# Nanobody substitutions against a bacterial YdhG-like domain-containing protein

Target sequence: MPTRQATKRLVKKTGPTRRAGAARPARPESIDEYLAAVPVDKRRALAKLRTQIRAAAPEATEGISYGVPTFKLEGRLLVSFGAAVAHCSLYGVNGTDATGAQLTELESYDTSGKGTVRFAADKPLPQALVTKLVKARIARLKKASGTTSRVNDVAAPRWRR

Starting nanobody, numbered sequentially like the target rather than by an antibody scheme: QVQLVESGGGSAQPGGSLRLSCAVSGSISDLFLMGWFRQAPGKQRELVARIASANGYTNYADSVKGRFTISRDNGWNTVYLQSNSLKPEDSAVYYCNVTDLFLRPGDPYDYWGQGTQVTVSS

Backbone model:
Amino acid sequence: MPTRQATKRLVKKTGPTRRAGAARPARPESIDEYLAAVPVDKRRALAKLRTQIRAAAPEATEGISYGVPTFKLEGRLLVSFGAAVAHCSLYGVNGTDATGAQLTELESYDTSGKGTVRFAADKPLPQALVTKLVKARIARLKKASGTTSRVNDVAAPRWRR
Amino acid sequence: QVQLVESGGGSAQPGGSLRLSCAVSGSISDLFLMGWFRQAPGKQRELVARIASANGYTNYADSVKGRFTISRDNGWNTVYLQSNSLKPEDSAVYYCNVTDLFLRPGDPYDYWGQGTQVTVSS
């Protein structure tokens, strides 16, 4: 389970910037909009991470998927990132490089063991580490593309927002 | 594996309320969505409400905004749908859903509950 509590105030009573039949807090439709709503220290750290991912995956496209900043490669989820209460997170990565070797650089960062690297706003991930994580993800995507599984959806079409 | 068990369905009068619950067990990744979909006879399954693990953002179908509220416990072991001001058009089978965004390369993985019937008298 994620350790991050949802920012419940975004749901309460009408949302932080809205209510009374007024619109709920605007859901960000771009990474720029997402980052504008993030506290300044995390905004700077995540803006750096965004640039680092672009450099590692120049052909990836970026946007908001499932409420979080997301990069896609050829339409498929590559990595996502975001702010939590106590840290920043990079999602969709594990502790190995593209060859399967362990990345010892991660020993100084909090990892979930479930595909997340967490970092403090004042301890950003080095570019070399981001590049290794992203390239390992790309390699896994390419390996899986010839055997893409359908989601386990017995009664409904796939949903996206 | 992940298991989802819905409860709290049943019959209501127009203007009434029901509280749906979904017990979530099993292992999921750190980035997921939990929510509720519904399907009326002869219709496609549609999103009702969803909440994101990453930031707690919620999303509601327009037809339920202001009437339904999605919530969950701190551990994400139970997700709820408080359904107020019920209308006959809310009658449907309601399904709990968990979408795990990074369980496998490239595509989200969806888990579904068995469904619970909600029937609002006309």

All structures and outcomes here are computed predictions, with no experimental check.

## Step 1

What does F32A/L33V, in the nanobody's CDR1 loop, do to the starting design?

Result: Predicted binding is reduced, so the start remains the parent sequence. V33 keeps L33's contact with target Y66 and adds target W159 as the pose shifts, while neither F32 nor A32 has a steady contact. The contacts do not explain the decline.

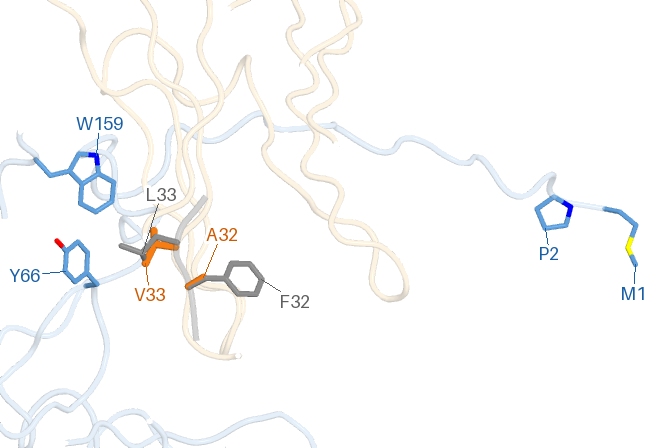
F32A/L33V near target Y66 and W159, with old side chains gray, new ones orange and target residues blue. In every panel, a dashed line is a polar contact in that particular model; the discussion ignores those that don't recur across predictions.

## Step 2

How does the nanobody fare with A54E/P108E, which adds acids to CDR2 and CDR3?

Result: Predicted binding is essentially unchanged, and the parent sequence stays. A54 only grazes the target, whereas E54 rests against target V68 and Y91. E108 gives up proline's contact with target L77 but hydrogen-bonds to target Y66, so gains and losses may cancel.

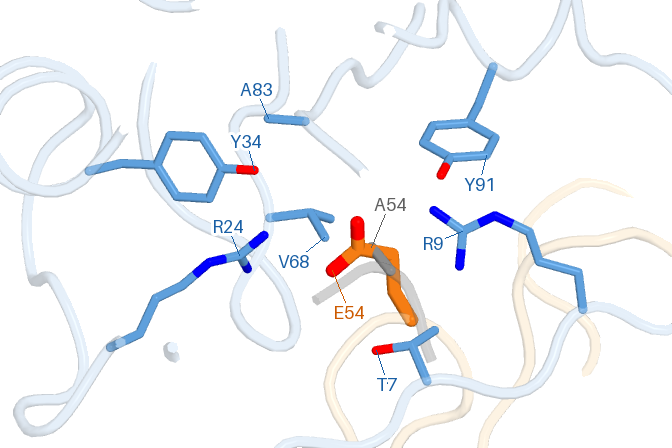
A54E with target V68, A83 and Y91.

## Step 3

What follows from G106Y/Y109A, both in CDR3?

Result: The variant is less likely to bind, by the model, and is dropped. G106 forms a backbone hydrogen bond with target L77; Y106 lies against target A144 instead, and binder P105 leaves target L141. A bulky ring replacing glycine may displace the loop, though Y109A, at a position with little contact, could also contribute.

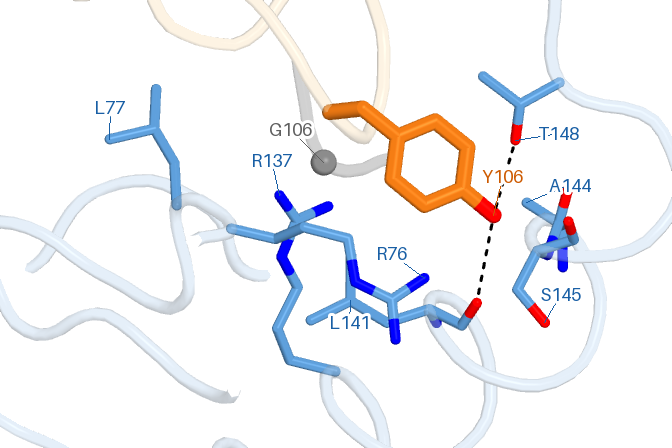
G106Y with target L77, L141 and A144.

## Step 4

How does F102Y/Y109R, in CDR3, compare with the parent sequence?

Result: Predicted binding is about the same, and neither substitution is kept. F102 sits among target L77, V79, S80, Y91, G92 and R137. Tyrosine preserves that packing and adds hydrogen bonding to target S80, while position 109 still has no steady partner. Binder P105 and G106 lose contacts as the pose moves, perhaps offsetting the gain.

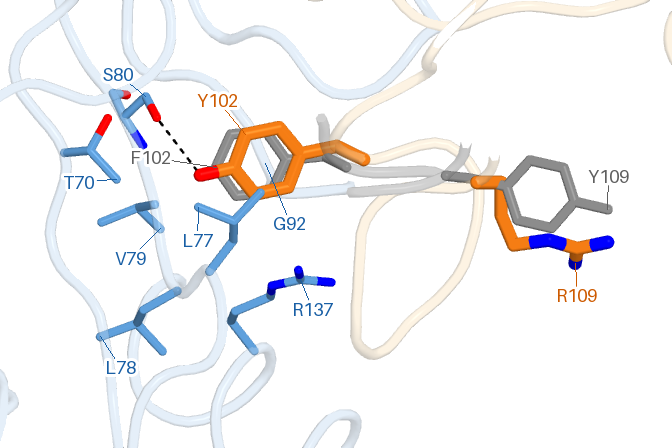
F102Y/Y109R with target L77, V79, S80 and R137.

## Step 5

What is the effect of F32L/T58S, in CDR1 and CDR2?

Result: The model makes this variant less likely to bind, so the parent sequence stands. Position 32 has no steady contact either way. T58's backbone hydrogen bond to target R27 disappears with S58. Serine has the same backbone, so that loss probably reflects the shifted pose, which either substitution could cause.

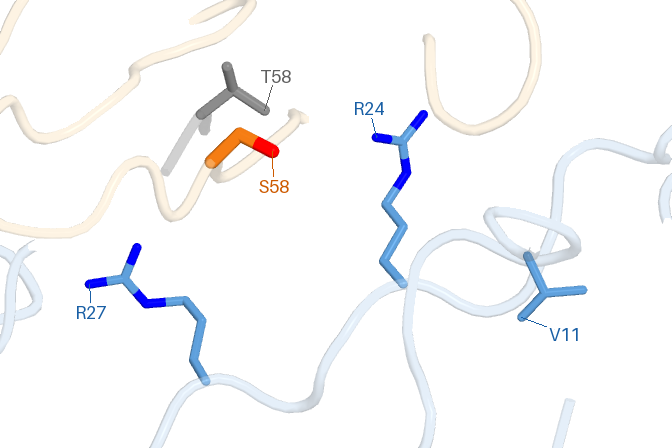
T58S with target R24 and R27.

## Step 6

What happens with L31Y/L101A, in CDR1 and CDR3?

Result: Predicted binding is sharply reduced, and the pair is discarded. In the parent sequence, L31 lies against target Y91 and L101 against target Y66. The variant cannot be placed reliably on the target. Crowding at 31 or lost hydrophobic surface at 101 are both plausible causes.

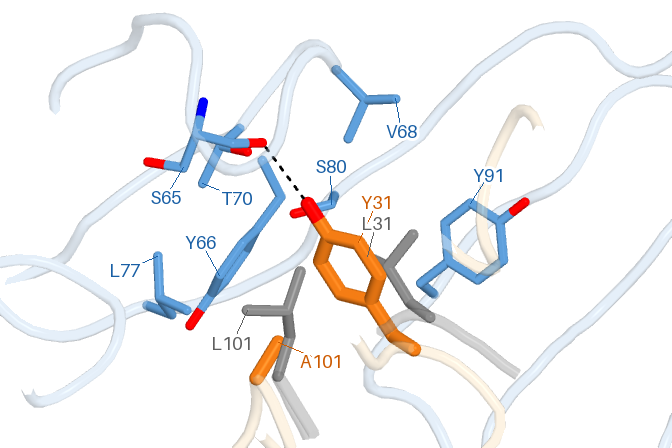
L31Y/L101A with target Y66 and Y91.

## Step 7

How does the design respond to L31R/Y109E, which puts charges in CDR1 and CDR3?

Result: It is far less likely to bind, by the model, and is set aside. Again no trustworthy pose emerges. L31 touches target Y91 while Y109 has no steady contact, so a long, charged arginine at that aromatic surface is the likelier problem, although it is not tested alone.

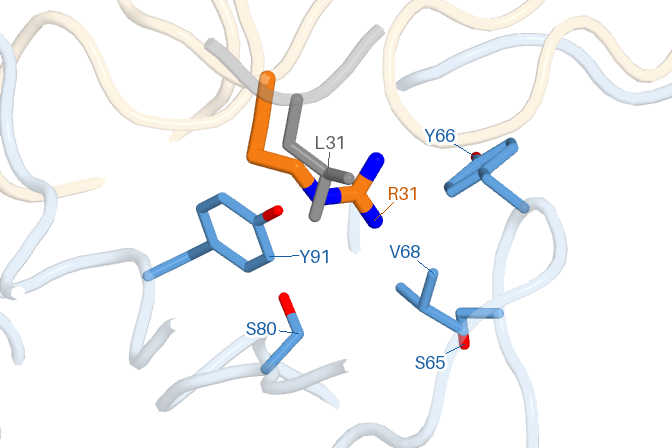
L31R with target V68, S80 and Y91.

## Step 8

What does A52L/A54V, in CDR2, do to the design?

Result: Predicted binding is improved, and this becomes the parent sequence. Both alanines only brush the target. V54 now packs against target Y91, while L52 lightly touches target Y66 and V68. Somewhat larger nonpolar side chains may fill space along this hydrophobic surface, but the credit belongs to the pair.

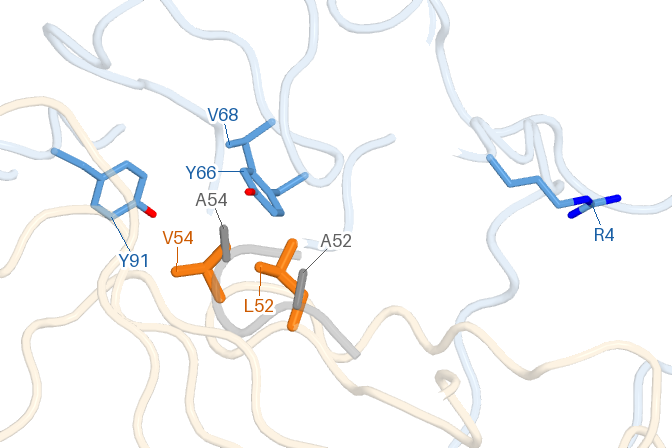
A52L/A54V with target Y66, V68 and Y91.

## Step 9

Where does L31A/F102H, in CDR1 and CDR3, leave the nanobody?

Result: Predicted binding is reduced, so neither substitution carries forward. A31 keeps target Y91 but loses leucine's reach to target V68. H102 hydrogen-bonds to target S80 and R137 but loses phenylalanine's packing on target L77 and L78. These bonds, and a new salt bridge from binder D30 to target R118, apparently do not make up for the lost nonpolar contact.

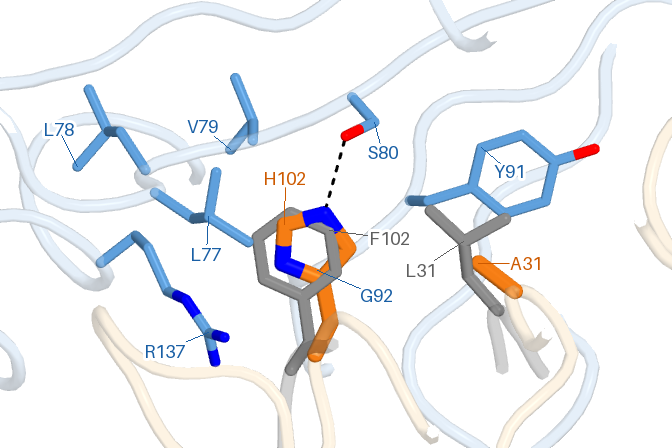
L31A/F102H with target L77, S80, Y91 and R137.

## Step 10

What comes of L31M/F32N, at neighboring CDR1 positions?

Result: The variant is more likely to bind, by the model, and takes over as the parent sequence. M31 keeps leucine's contacts with target V68 and Y91 and extends to target S80, suggesting that a flexible, nonpolar chain fits here. N32, like F32, has no steady contact, and its share is unknown. In the shifted pose, binder L52 and N55 engage target Y66, while binder G106 loses its bond to target L77.

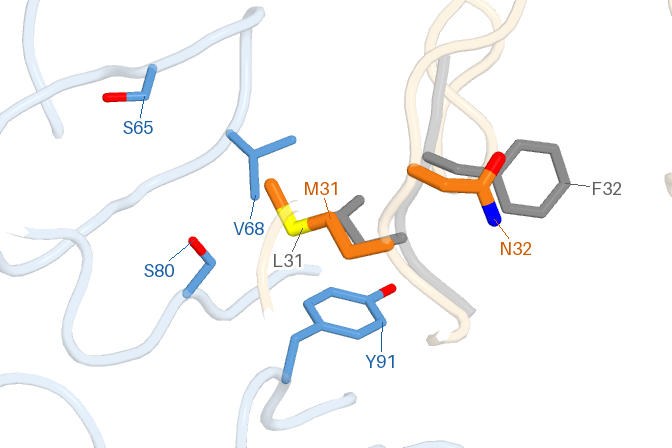
L31M/F32N with target V68, S80 and Y91.

## Step 11

How does L103W/P105D, in CDR3, affect the design?

Result: Predicted binding is improved, making this the new parent sequence. L103 has no steady partner, but W103 lies against target T148. Where P105 simply packs on target R140, D105 adds a salt bridge to it, a hydrogen bond to target N94 and a backbone hydrogen bond to target R137. Binder G106 also bonds to target R137. An acid plausibly suits this arginine-rich patch, though the tryptophan may contribute too.

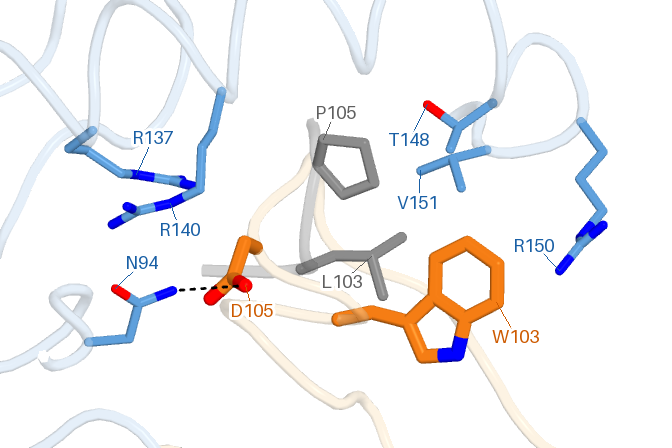
L103W/P105D with target N94, R137, R140 and T148.

## Step 12

What about the conservative pair T58S/R104K, in CDR2 and CDR3?

Result: Predicted binding is much the same, and the parent sequence is retained. T58 now barely reaches target R27, and S58 makes a backbone hydrogen bond to it. Neither R104 nor K104 has a steady contact. The bond lost with T58S in step 5 appears here without clear benefit, suggesting that it depends on context and matters little.

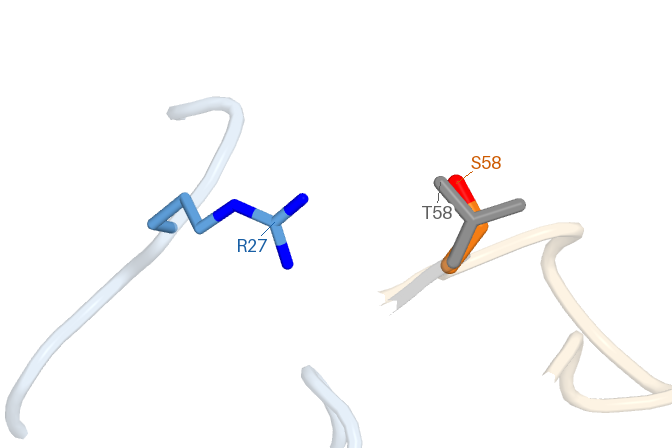
T58S with target R27.

## Step 13

How does V54F/W103M, in CDR2 and CDR3, turn out?

Result: The model makes it much less likely to bind, and it is dropped. F54 adds target V68 to valine's contact with target Y91, but binder M31, N55 and Y57 each lose contact nearby. M103 gives up tryptophan's packing on target T148 and only grazes target R137. A rigid ring at 54 may push its neighbors away, the loss of W103 may hurt, or both.

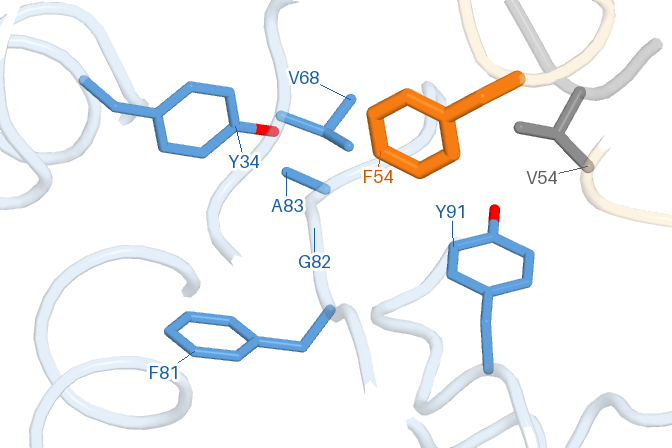
V54F with target V68, A83 and Y91.

## Step 14

What is the outcome of F102E/Y109R, both in CDR3?

Result: Predicted binding is greatly reduced, so the parent sequence stays. E102 touches and hydrogen-bonds to target G92, but loses the ring's packing on target L77, V79, Y91 and R137. R109 loses the contact that Y109 now makes with target R150. Y109R is tolerated alongside F102Y in step 4, albeit in an earlier parent sequence, so an acid in this largely hydrophobic pocket is the stronger suspect.

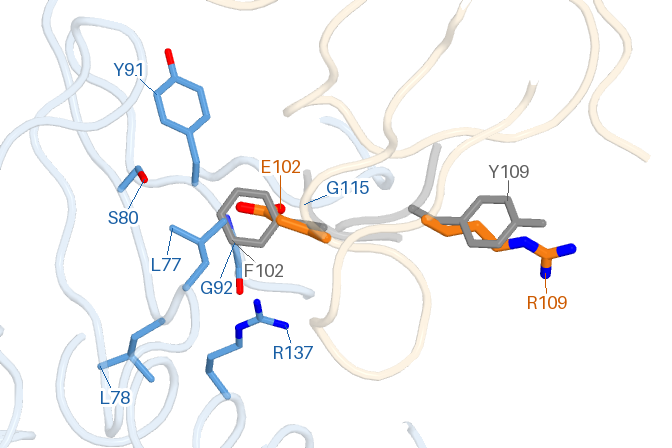
F102E/Y109R with target L77, Y91, G92 and R137.

## Step 15

What does L101K/F102N do at adjacent CDR3 positions?

Result: This variant is far less likely to bind, by the model, and is not kept. K101 retains leucine's contact with target L77 but loses target Y66. N102 gives up phenylalanine's packing and only skims target R137. Polar side chains probably leave this nonpolar surface poorly covered.

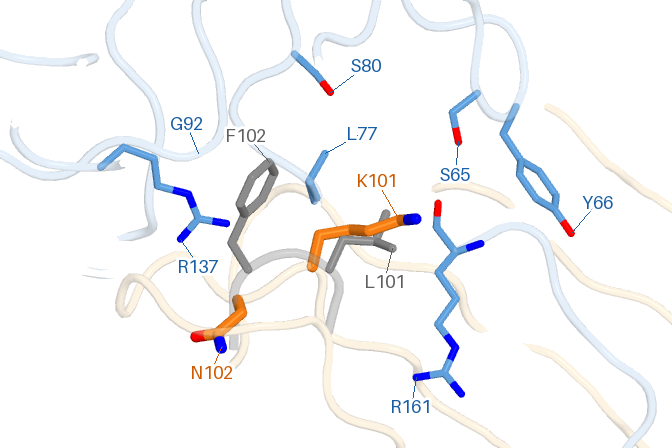
L101K/F102N with target Y66, L77 and R137.

## Step 16

How does the nanobody fare with F102P/R104I, in CDR3?

Result: Predicted binding is steeply reduced, leaving the parent sequence in place. P102 keeps only target L77 from the ring's packing, plus a backbone hydrogen bond to target R137. I104 lightly touches target R137 and R140, where R104 has no steady contact. Binder D105 and G106 lose their backbone bonds to target R137, so proline may both underfill the pocket and reshape the loop.

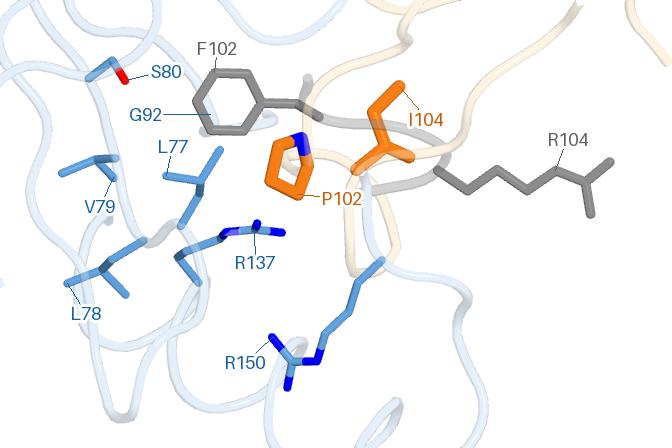
F102P/R104I with target L77, V79 and R137.

## Step 17

What follows from F102Y/G106S, also in CDR3?

Result: Predicted binding is effectively unchanged, and the parent sequence stays. Y102 keeps phenylalanine's contacts, adds target L78 and S80, and hydrogen-bonds to the latter. S106 preserves glycine's backbone bond to target R137. As in step 4, the ring seems to matter more than the added hydroxyl.

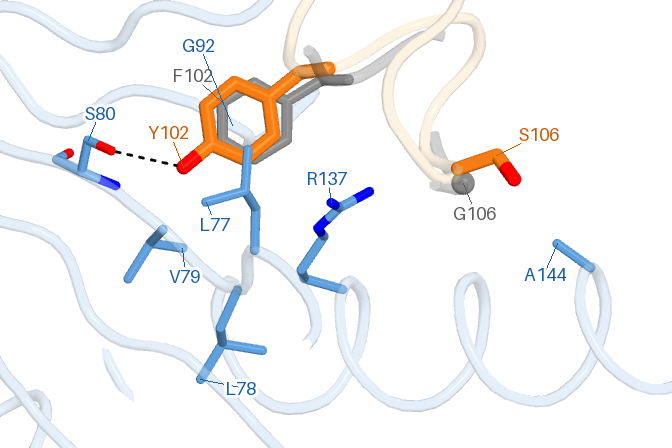
F102Y/G106S with target L78, S80 and R137.

## The final design and what the target favors

The best design comes from step 11 and carries L31M/F32N/A52L/A54V/L103W/P105D. It is far more likely to bind than the start, by the model, and its predicted interface is confident.

Final sequence: QVQLVESGGGSAQPGGSLRLSCAVSGSISDMNLMGWFRQAPGKQRELVARILSVNGYTNYADSVKGRFTISRDNGWNTVYLQSNSLKPEDSAVYYCNVTDLFWRDGDPYDYWGQGTQVTVSS

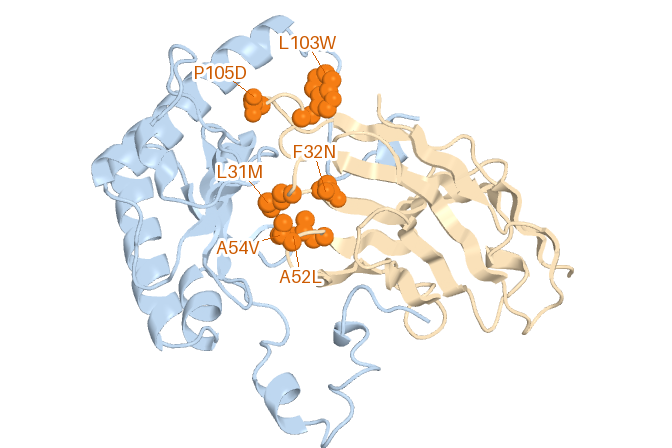
The whole final complex, with the target pale blue, the nanobody pale orange and side chains that differ from the start as orange spheres.

The predictions favor a six-membered aromatic ring, phenylalanine or tyrosine, at binder position 102, against target L77, V79, Y91, G92 and R137. They also favor medium-sized nonpolar side chains over target Y66, V68 and Y91, supplied by binder L33, L52, V54, L101 and M31.

Around these, the favored design meets target arginines with acids: binder D105 pairs with target R140, and binder D107 with target R76. Binder W103 rests on target T148, and binder D30 hydrogen-bonds to target S112, K114 and T116. D30 and D107 are never varied, so their importance is untested. Position 106 appears to suit a small residue, glycine or serine.

The predictions disfavor variants with histidine, glutamate, asparagine or proline at binder position 102; tyrosine, arginine or alanine at 31; alanine or lysine at 101; phenylalanine at 54; methionine at 103; or tyrosine at 106. Every substitution comes with a partner, so these warnings are inferences, best supported at 102. Above all, avoid trading hydrophobic packing at the center of the interface for extra hydrogen bonds.